Fitting a nanobody around a leucine on thioredoxin

A leucine sits in a loop of a Bacteroidales thiol reductase thioredoxin, between a methionine and a serine. That loop, a neighbouring helix and a short strand made up the site for this nanobody design. The structures and binding outcomes described here are all computed predictions, not measurements.

Target sequence: MESSIKFTPESWEHFVTQNDAVLLYLYNTGCDICNTLRPKVKALVEQKFPKIKLVIINATDNLEFAAQIRMLSVPGIILYMEGKEMFRANGLIALSDFELKIRRPYEMMFE

Starting nanobody: QVQLQESGGGLVQAGGSLRLSCAASGNINGNDAKGWYRQAPGKEREFVAAITGGGTAAYADSVKGRFTISRDNAKNTVYLQMNSLKPEDTAVYYCASSQPDYWGQGTQVTVSS

Here is the predicted structure of the unmutated complex.
């Protein structure tokens, strides 16, 4: 269950270094935009970027983690590849712009 | 443009208190969270406290029980009440927005022994 995962800064660093590509999606239950965008991000990853591991975390239940990575607003999205942050975004993001930001790093790594 | 302005720093004796303020202006998202971070000379910037738009707070272990973060959304202002100050709390304190490039200019807090 994605919503019950708890990370410390150390366990998160370990997790992103153990996986080729990780997309972090931060939300909370009081964020209507997050709840609308969440299934669309999931579908995008599953359909177009299947080698990315999607991690979905409730930021309110993980406020210290969110603060440590400096992603205090939701929705928050961070792409990691080979343990390194490639880009991040928060707030109102058009999904097509987001797809474009994932596509180039993804193609460089997996194609 | 988003501007963050910290104030309330100064020199205080150990055991004393200070209240920092962070006033935000410009195009601030009403749901955005804010945080306080600090940097002592020769050290990396570290997390101190954060507060959501709804008022839920989190603290670094080193300040729990001594520091309190709060917000007044009508004034677009976040506060850090710092009690029982110790010399190791000496640092420049920065207010940060959730968006990556928004830091305040910092306010110096110096705690004398």
């Amino acid at each position: 269950m994605e919503s019950s995962i708890k990370f410390t800064p150390e366990s998160w660093e370990h997790f992103v270094t153990q996986n080729d590509a990780v997309l972090l999606y931060l939300y909370n239950t009081g964020c209507d935009i997050c709840n609308t965008l969440r299934p669309k991000v999931k579908a995008l990853v599953e359909q177009k970027f299947p080698k990315i591991k999607l991690v979905i975390i409730n930021a309110t239940d993980n406020l210290e983690f969110a603060a440590q990575i400096r992603m205090l607003s939701v929705p928050g999205i961070i792409l990691y590849m080979e343990g390194k942050e490639m880009f991040r975004a928060n707030g109102l993001i058009a999904l097509s712009d987001f797809e474009l930001k994932i596509r180039r790093p993804y193609e460089m790594m997996f194609e | 443009q988003v501007q963050l302005q910290e104030s309330g720093g100064g020199l205080v004796q150990a055991g004393g208190s200070l209240r920092l303020s962070c006033a935000a202006s410009g195009n601030i998202n009403g749901n955005d969270a804010k945080g306080w971070y600090r940097q002592a000379p020769g050290k990396e910037r570290e997390f101190v406290a954060a507060i959501t738009g709804g008022g839920t707070a989190a603290y670094a272990d080193s300040v729990k029980g001594r520091f309190t973060i709060s917000r007044d959304n009508a004034k677009n202002t976040v506060y850090l009440q710092m009690n029982s100050l110790k010399p190791e709390d000496t640092a420049v304190y920065y207010c940060a927005s959730s968006q990556p490039d928004y830091w305040g200019q910092g306010t110096q807090v110096t705690v004398s022994s």

Numbering runs sequentially along each chain, without an antibody scheme. At the start, the target's leucine, L72, lay against A33 of the nanobody's CDR1 and S98 of its CDR3. The binder's T52, A58 and F47 covered the target helix at L63, E64, A67 and Q68. Binder Y37 hydrogen bonded to the backbone of that A67 and, with binder W103, rested against target R70. Every mutation below was made in the nanobody, on the current lead.

The first candidate was A58L, in CDR2, where the alanine nestled against the target's L63 and E64. It came out behind in the prediction, and the nanobody could no longer be placed reliably. Leucine adds a branched chain where alanine has only a methyl group, and there may have been no room for it against the helix.

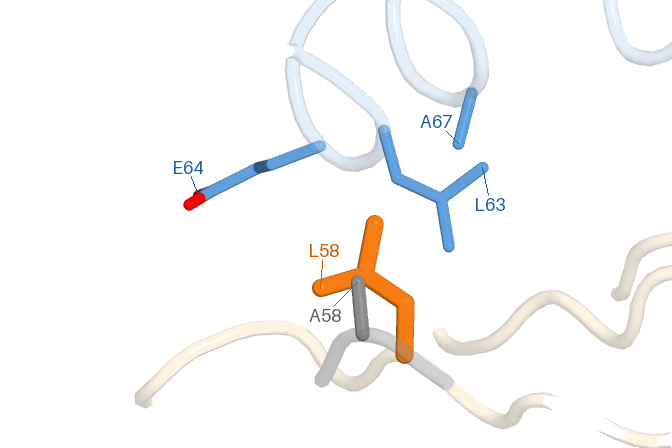
A58L beside target L63, E64 and A67, with the old side chain in gray, the new one in orange and target residues in blue. The close-ups each come from a single predicted structure, whose polar contacts are dashed; the text goes by what most predictions agree on, which may be fewer bonds.

T56I changed a CDR2 threonine that only grazed target L63. The prediction came out about level, so the starting design remained the current lead. Isoleucine made the same faint contact, suggesting that this position was too peripheral for extra hydrophobic surface to help.

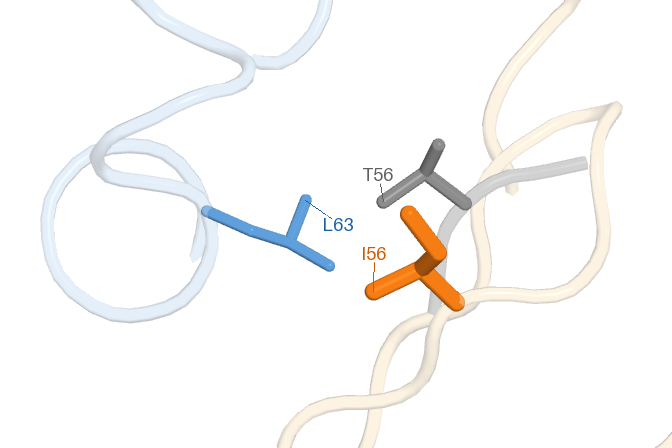
T56I with target L63.

Next door, A57V replaced an alanine that also just brushed the target's L63. The predicted result was essentially unchanged. Valine came into no fuller contact, so its added methyl groups apparently found little to bury.

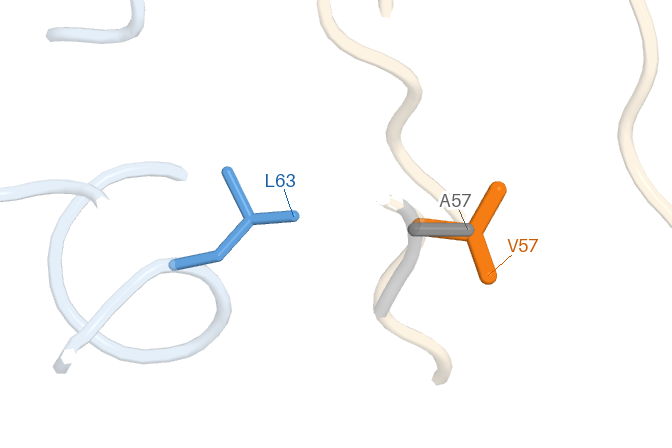
A57V with target L63.

In CDR3, Q99K swapped out a glutamine in slight contact with target N90. This candidate finished about even with the current lead and was not kept. The lysine settled against nothing on the target, but there had been little contact to lose.

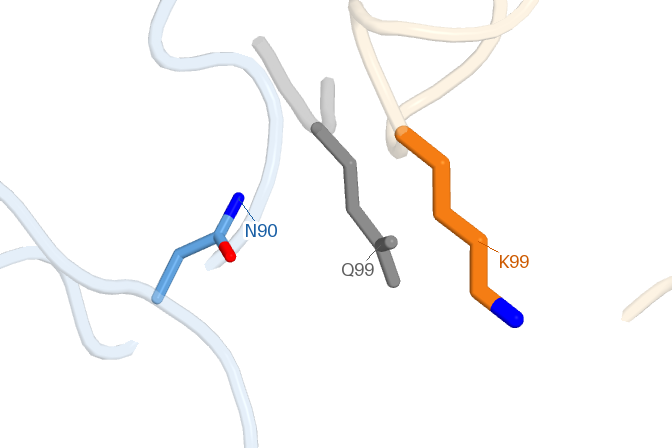
Q99K with target N90.

A50F altered a CDR2 alanine lying lightly against the target's L63, A67 and L72. The candidate came out far behind in the prediction, with no dependable binding arrangement. Those hydrophobic neighbours might seem to suit phenylalanine, but the space between them probably could not hold a ring.

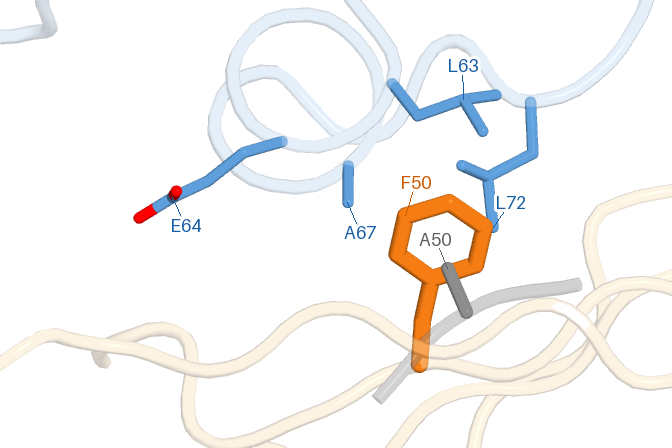
A50F among target L63, E64, A67 and L72.

A58K+P100E introduced opposite charges, replacing the alanine against target L63 and E64 and a CDR3 proline that skimmed target N90. The pair landed far behind, and the modelled placement became uncertain. Lysine might have crowded the helix despite the nearby glutamate, or losing proline might have loosened CDR3. The two effects could not be separated.

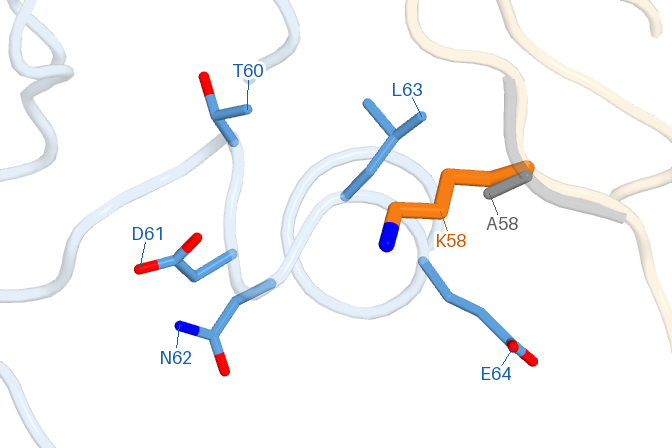
A58K laid onto the earlier design's pose, near target T60, D61, N62, L63 and E64.

D32N+S98G changed two residues facing the target loop. In CDR1, D32 had only slight contact with target S73, while in CDR3, S98 pressed against L72 and hydrogen bonded to S73. This candidate came out far ahead in the prediction and became the current lead.

The binder's N32 now sat snugly against target S73, although G98 gave up the serine's hydrogen bond and only brushed the loop. Elsewhere, binder A33 formed a backbone-to-backbone hydrogen bond with L72, and binder Q99 gained contact with target M71 and R88. Removing a side chain may have let the loop settle closer, and a neutral amide may have suited S73 better than a carboxylate. Neither mutation was tested alone, so they share the credit.

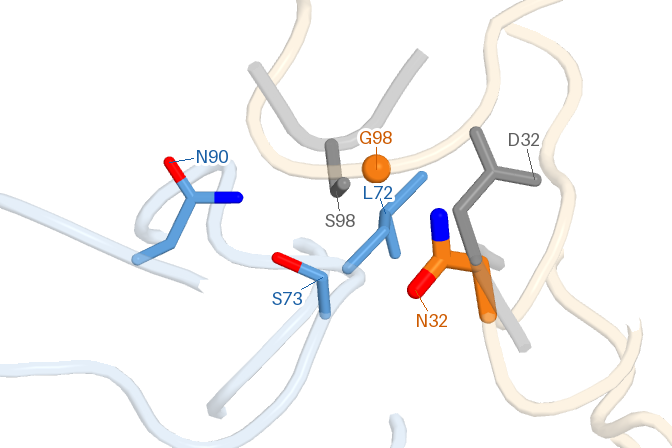
S98G and D32N with target L72, S73 and N90.

A33S+A50Y replaced the alanine that lay against target L72 and bonded to its backbone, along with the alanine now resting on target L63. The prediction put it far behind and gave it no trustworthy placement. Tyrosine could have repeated the crowding suspected for phenylalanine at 50, which leaves the effect of serine at 33 unknown.

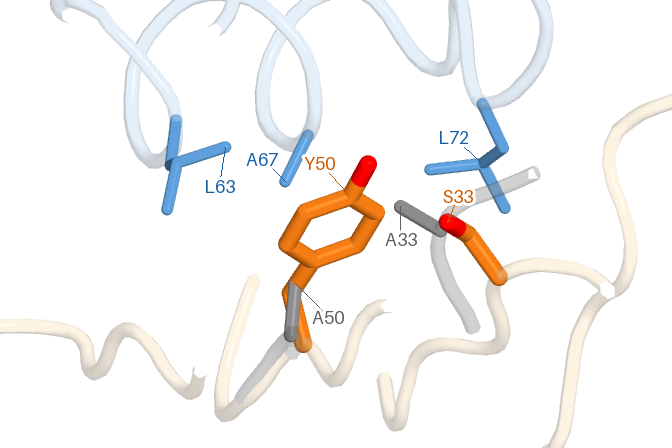
A50Y and A33S with target L63, A67 and L72.

G98R put a long, charged side chain where glycine had lightly met the target's L72 and S73. It came out far behind. The arginine made only glancing contacts with those residues and with target R70 and N90, while binder N32 lost its hold on S73 and binder Q99 lost M71. Its bulk probably held the two surfaces apart.

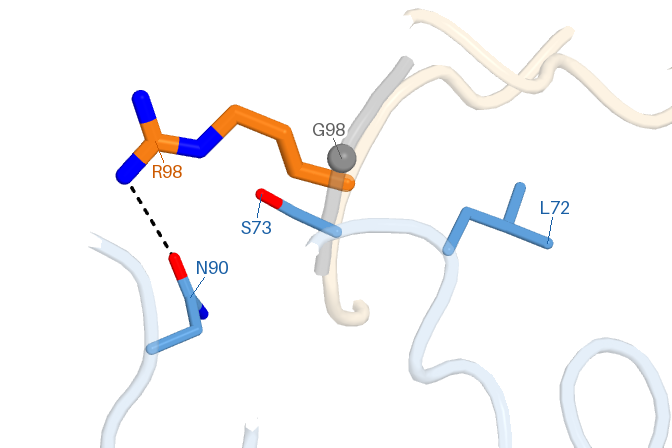
G98R with target L72, S73 and N90.

G35S added a small side chain to a CDR1 glycine at the edge of target L72. Modest as the mutation was, it fell far behind in the prediction. Serine still only grazed L72, and binder W103 gained contact with target R70. However, the N32 contact with target S73 disappeared, as did the hydrogen bonds from the backbones of binder A33 and R45 to target L72 and R70. Even a serine seemed enough to shift the loop out of position.

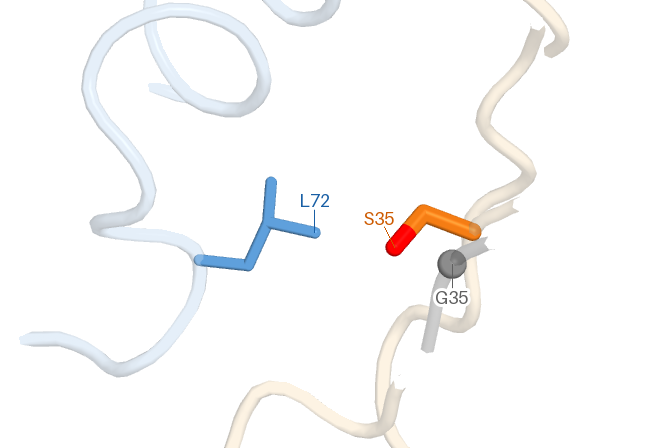
G35S with target L72.

A50K+Q99F exchanged the alanine against target L63 and the glutamine lying across target M71, R88 and N90. This pair came out far behind, without a reliable model of the complex. Forcing a long, charged lysine into a tight hydrophobic spot could explain that, so the candidate said little about phenylalanine at 99.

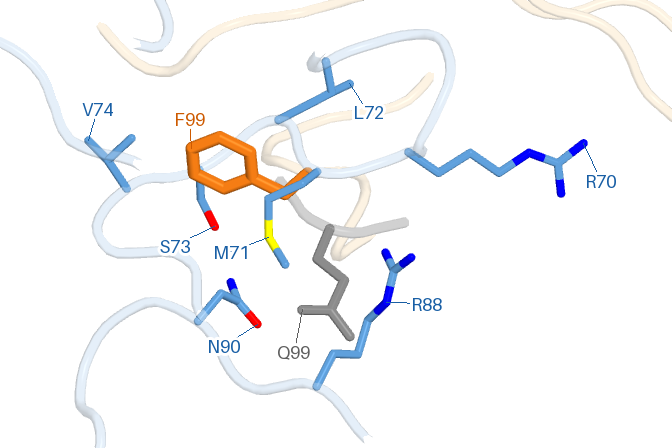
Q99F laid onto the earlier design's pose, with target R70, M71, L72, S73, V74, R88 and N90.

At the base of CDR3, A96I enlarged an alanine in marginal contact with target L72. The prediction placed it behind the current lead. Isoleucine did make fuller contact with the leucine, but binder Q99 lost target R88. The local gain may have come at the cost of displacing the rest of CDR3.

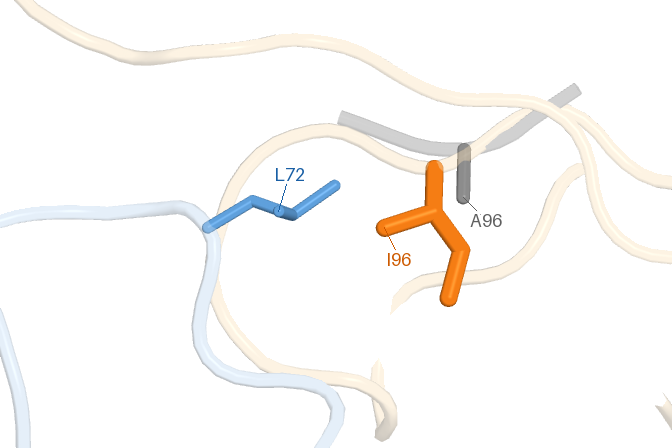
A96I with target L72.

A57G+G98I removed the methyl group that brushed target L63 and added a branched side chain at the glycine near target L72 and S73. The candidate ended far behind. G57 still skimmed L63, I98 lay against target R70 and L72, and binder W103 gained R70. Yet the binder lost the N32 contact with S73 and the backbone hydrogen bonds from A33 and R45. Given the arginine result, bulk at 98 was the likelier cause, though A57G could have contributed.

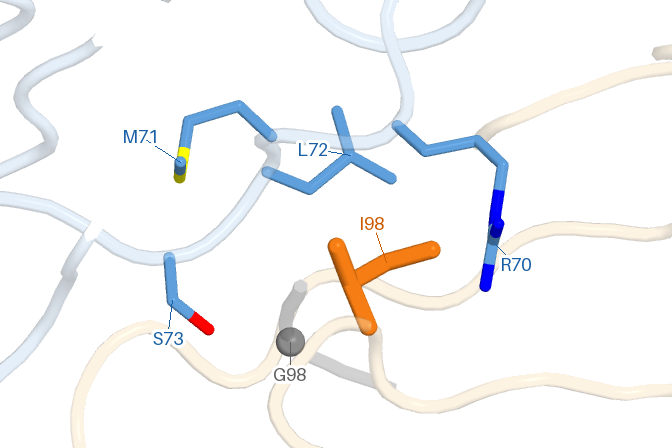
G98I with target R70, M71, L72 and S73.

Q99W put the largest aromatic side chain in place of the glutamine spanning target M71, R88 and N90. It came out behind in the prediction. Tryptophan kept M71 and R88 but not N90, and binder P100 lost its contact with target R70. The double ring may have been too broad to fit without disturbing CDR3.

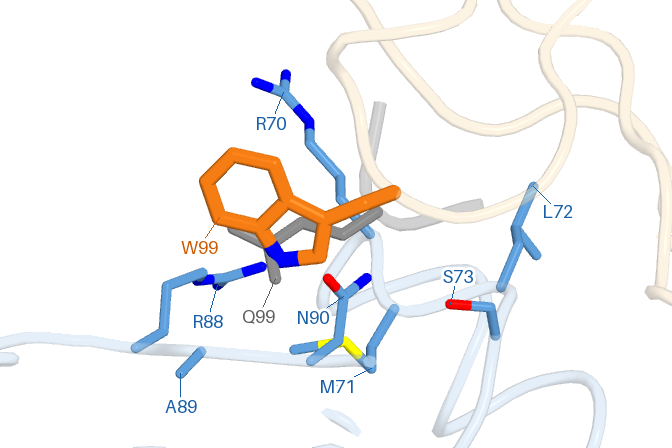
Q99W with target R70, M71, L72, S73, R88, A89 and N90.

A58Q+Q99D changed the alanine on target L63 and E64 together with the glutamine on target M71, R88 and N90. The result was far behind, and the nanobody's position was left unresolved. Aspartate could in principle pair with R88, but any such benefit might have been hidden by another large side chain at 58.

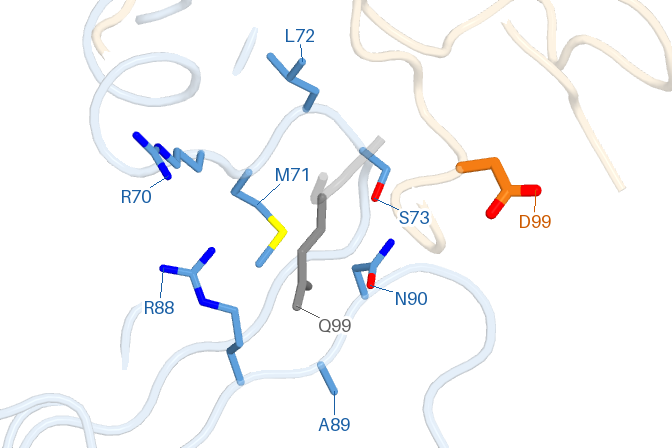
Q99D laid onto the earlier design's pose, with target R70, M71, L72, S73, R88, A89 and N90.

G98N tried a smaller polar residue at the glycine bordering target L72 and S73. The candidate trailed the current lead in the prediction. Asparagine made only faint contacts with L72, S73 and N90, while the binder lost its N32 contact with S73, its A33 hydrogen bond to L72 and its Q99 contact with M71. Binder R45 also came near the like-charged target R70. As with arginine and isoleucine, the side chain appeared to obstruct a close fit.

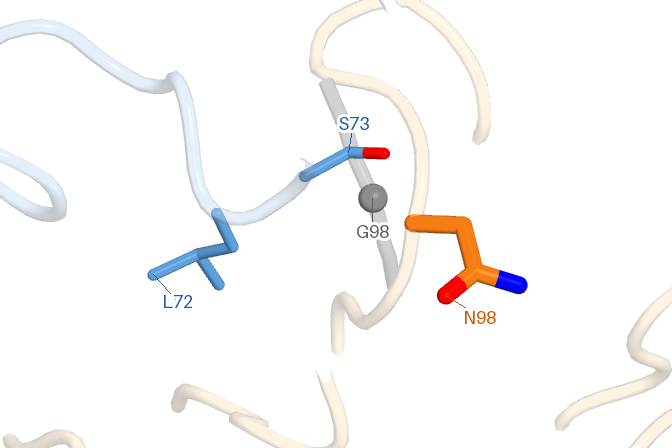
G98N with target L72 and S73.

D101P replaced a CDR3 aspartate that had only a slight contact with target N90. It came out ahead in the prediction and became the current lead. The proline itself merely brushed target R70, but the backbone of binder Q99 gained a hydrogen bond to N90, and binder W103 met R70 as P100 left it. Proline restricts the backbone, so it may have helped by setting the shape of CDR3.

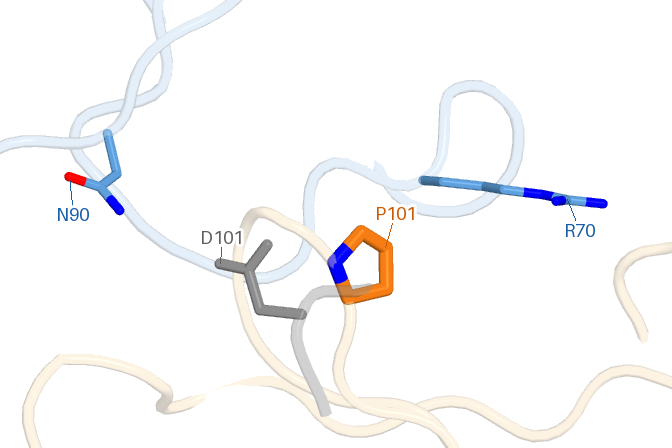
D101P with target R70 and N90.

Q99Y changed a glutamine that by now lay against target M71, R88 and N90, hydrogen bonding to R88 and, through its backbone, to N90. The prediction put this candidate ahead, and it took over as the current lead. Tyrosine kept all those neighbours, added target A89 and hydrogen bonded to the backbone of R88, though the bond to N90 was gone. A single ring with a polar tip seemed to suit this patch better than tryptophan had, although only tyrosine was tested alongside P101.

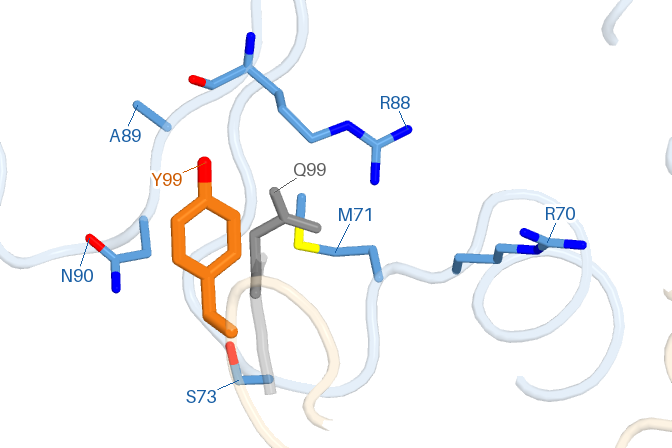
Q99Y with target R70, M71, S73, R88, A89 and N90.

A58S added just a hydroxyl to the alanine resting on target L63 and E64. It came out far behind in the prediction. Serine touched the same residues, so the contacts did not explain the drop. One possibility is that the hydroxyl was partly buried without a hydrogen-bonding partner.

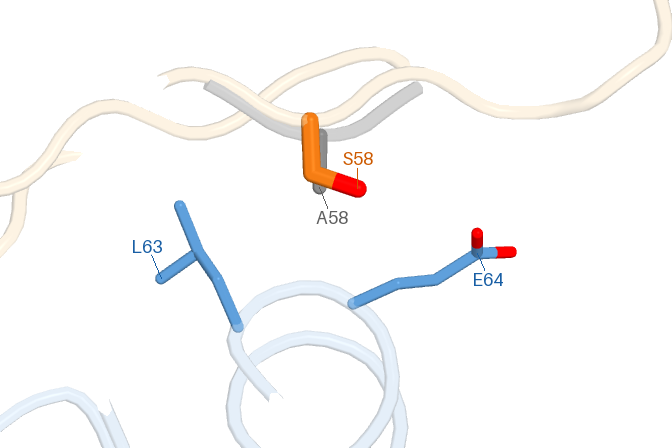
A58S with target L63 and E64.

The best design overall was D32N+S98G+Q99Y+D101P, which came out far ahead of the starting nanobody and had a confidently predicted interface.

Final nanobody: QVQLQESGGGLVQAGGSLRLSCAASGNINGNNAKGWYRQAPGKEREFVAAITGGGTAAYADSVKGRFTISRDNAKNTVYLQMNSLKPEDTAVYYCASGYPPYWGQGTQVTVSS

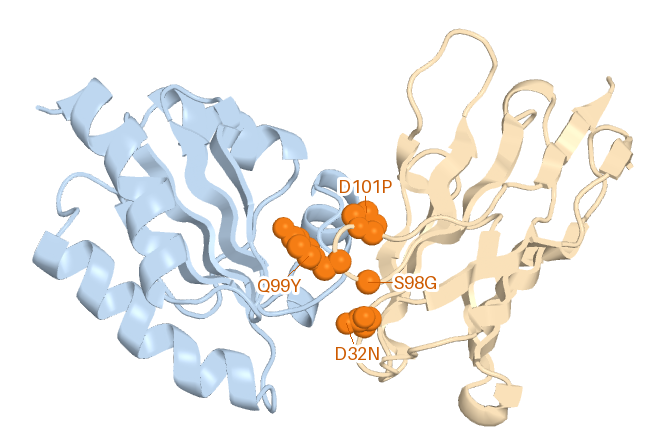
The final complex, with the target in pale blue, the binder in pale orange and the side chains that differ from the start as orange spheres.

The predictions favor a binder that lets the target's L72 loop come close. That meant A33 bonded to the leucine's backbone, a neutral N32 against target S73, glycine at binder positions 35 and 98, and alanine at 96. Added bulk at 35, 96 or 98 cost contacts elsewhere, even when the new side chain made good contacts of its own.

Against the target helix, the predictions favor small, nonpolar alanines at binder positions 50 and 58. Every candidate that changed either fell behind, whereas 56 and 57 tolerated modest hydrophobic substitutions without benefit. Binder T52 covered target L63, and the framework supplied F47 along the helix and Y37, R45 and W103 around target R70. Binder D61 remained near the like-charged target E64, a possible weakness that went untested.

The place where a large side chain paid off was the patch formed by target M71, R88, A89 and N90. There the predictions favor tyrosine at binder position 99, with its flat ring and hydrogen-bonding tip, supported by proline at 101. What they argue against is extra bulk around L72, and bulk or polarity in the close fit against L63.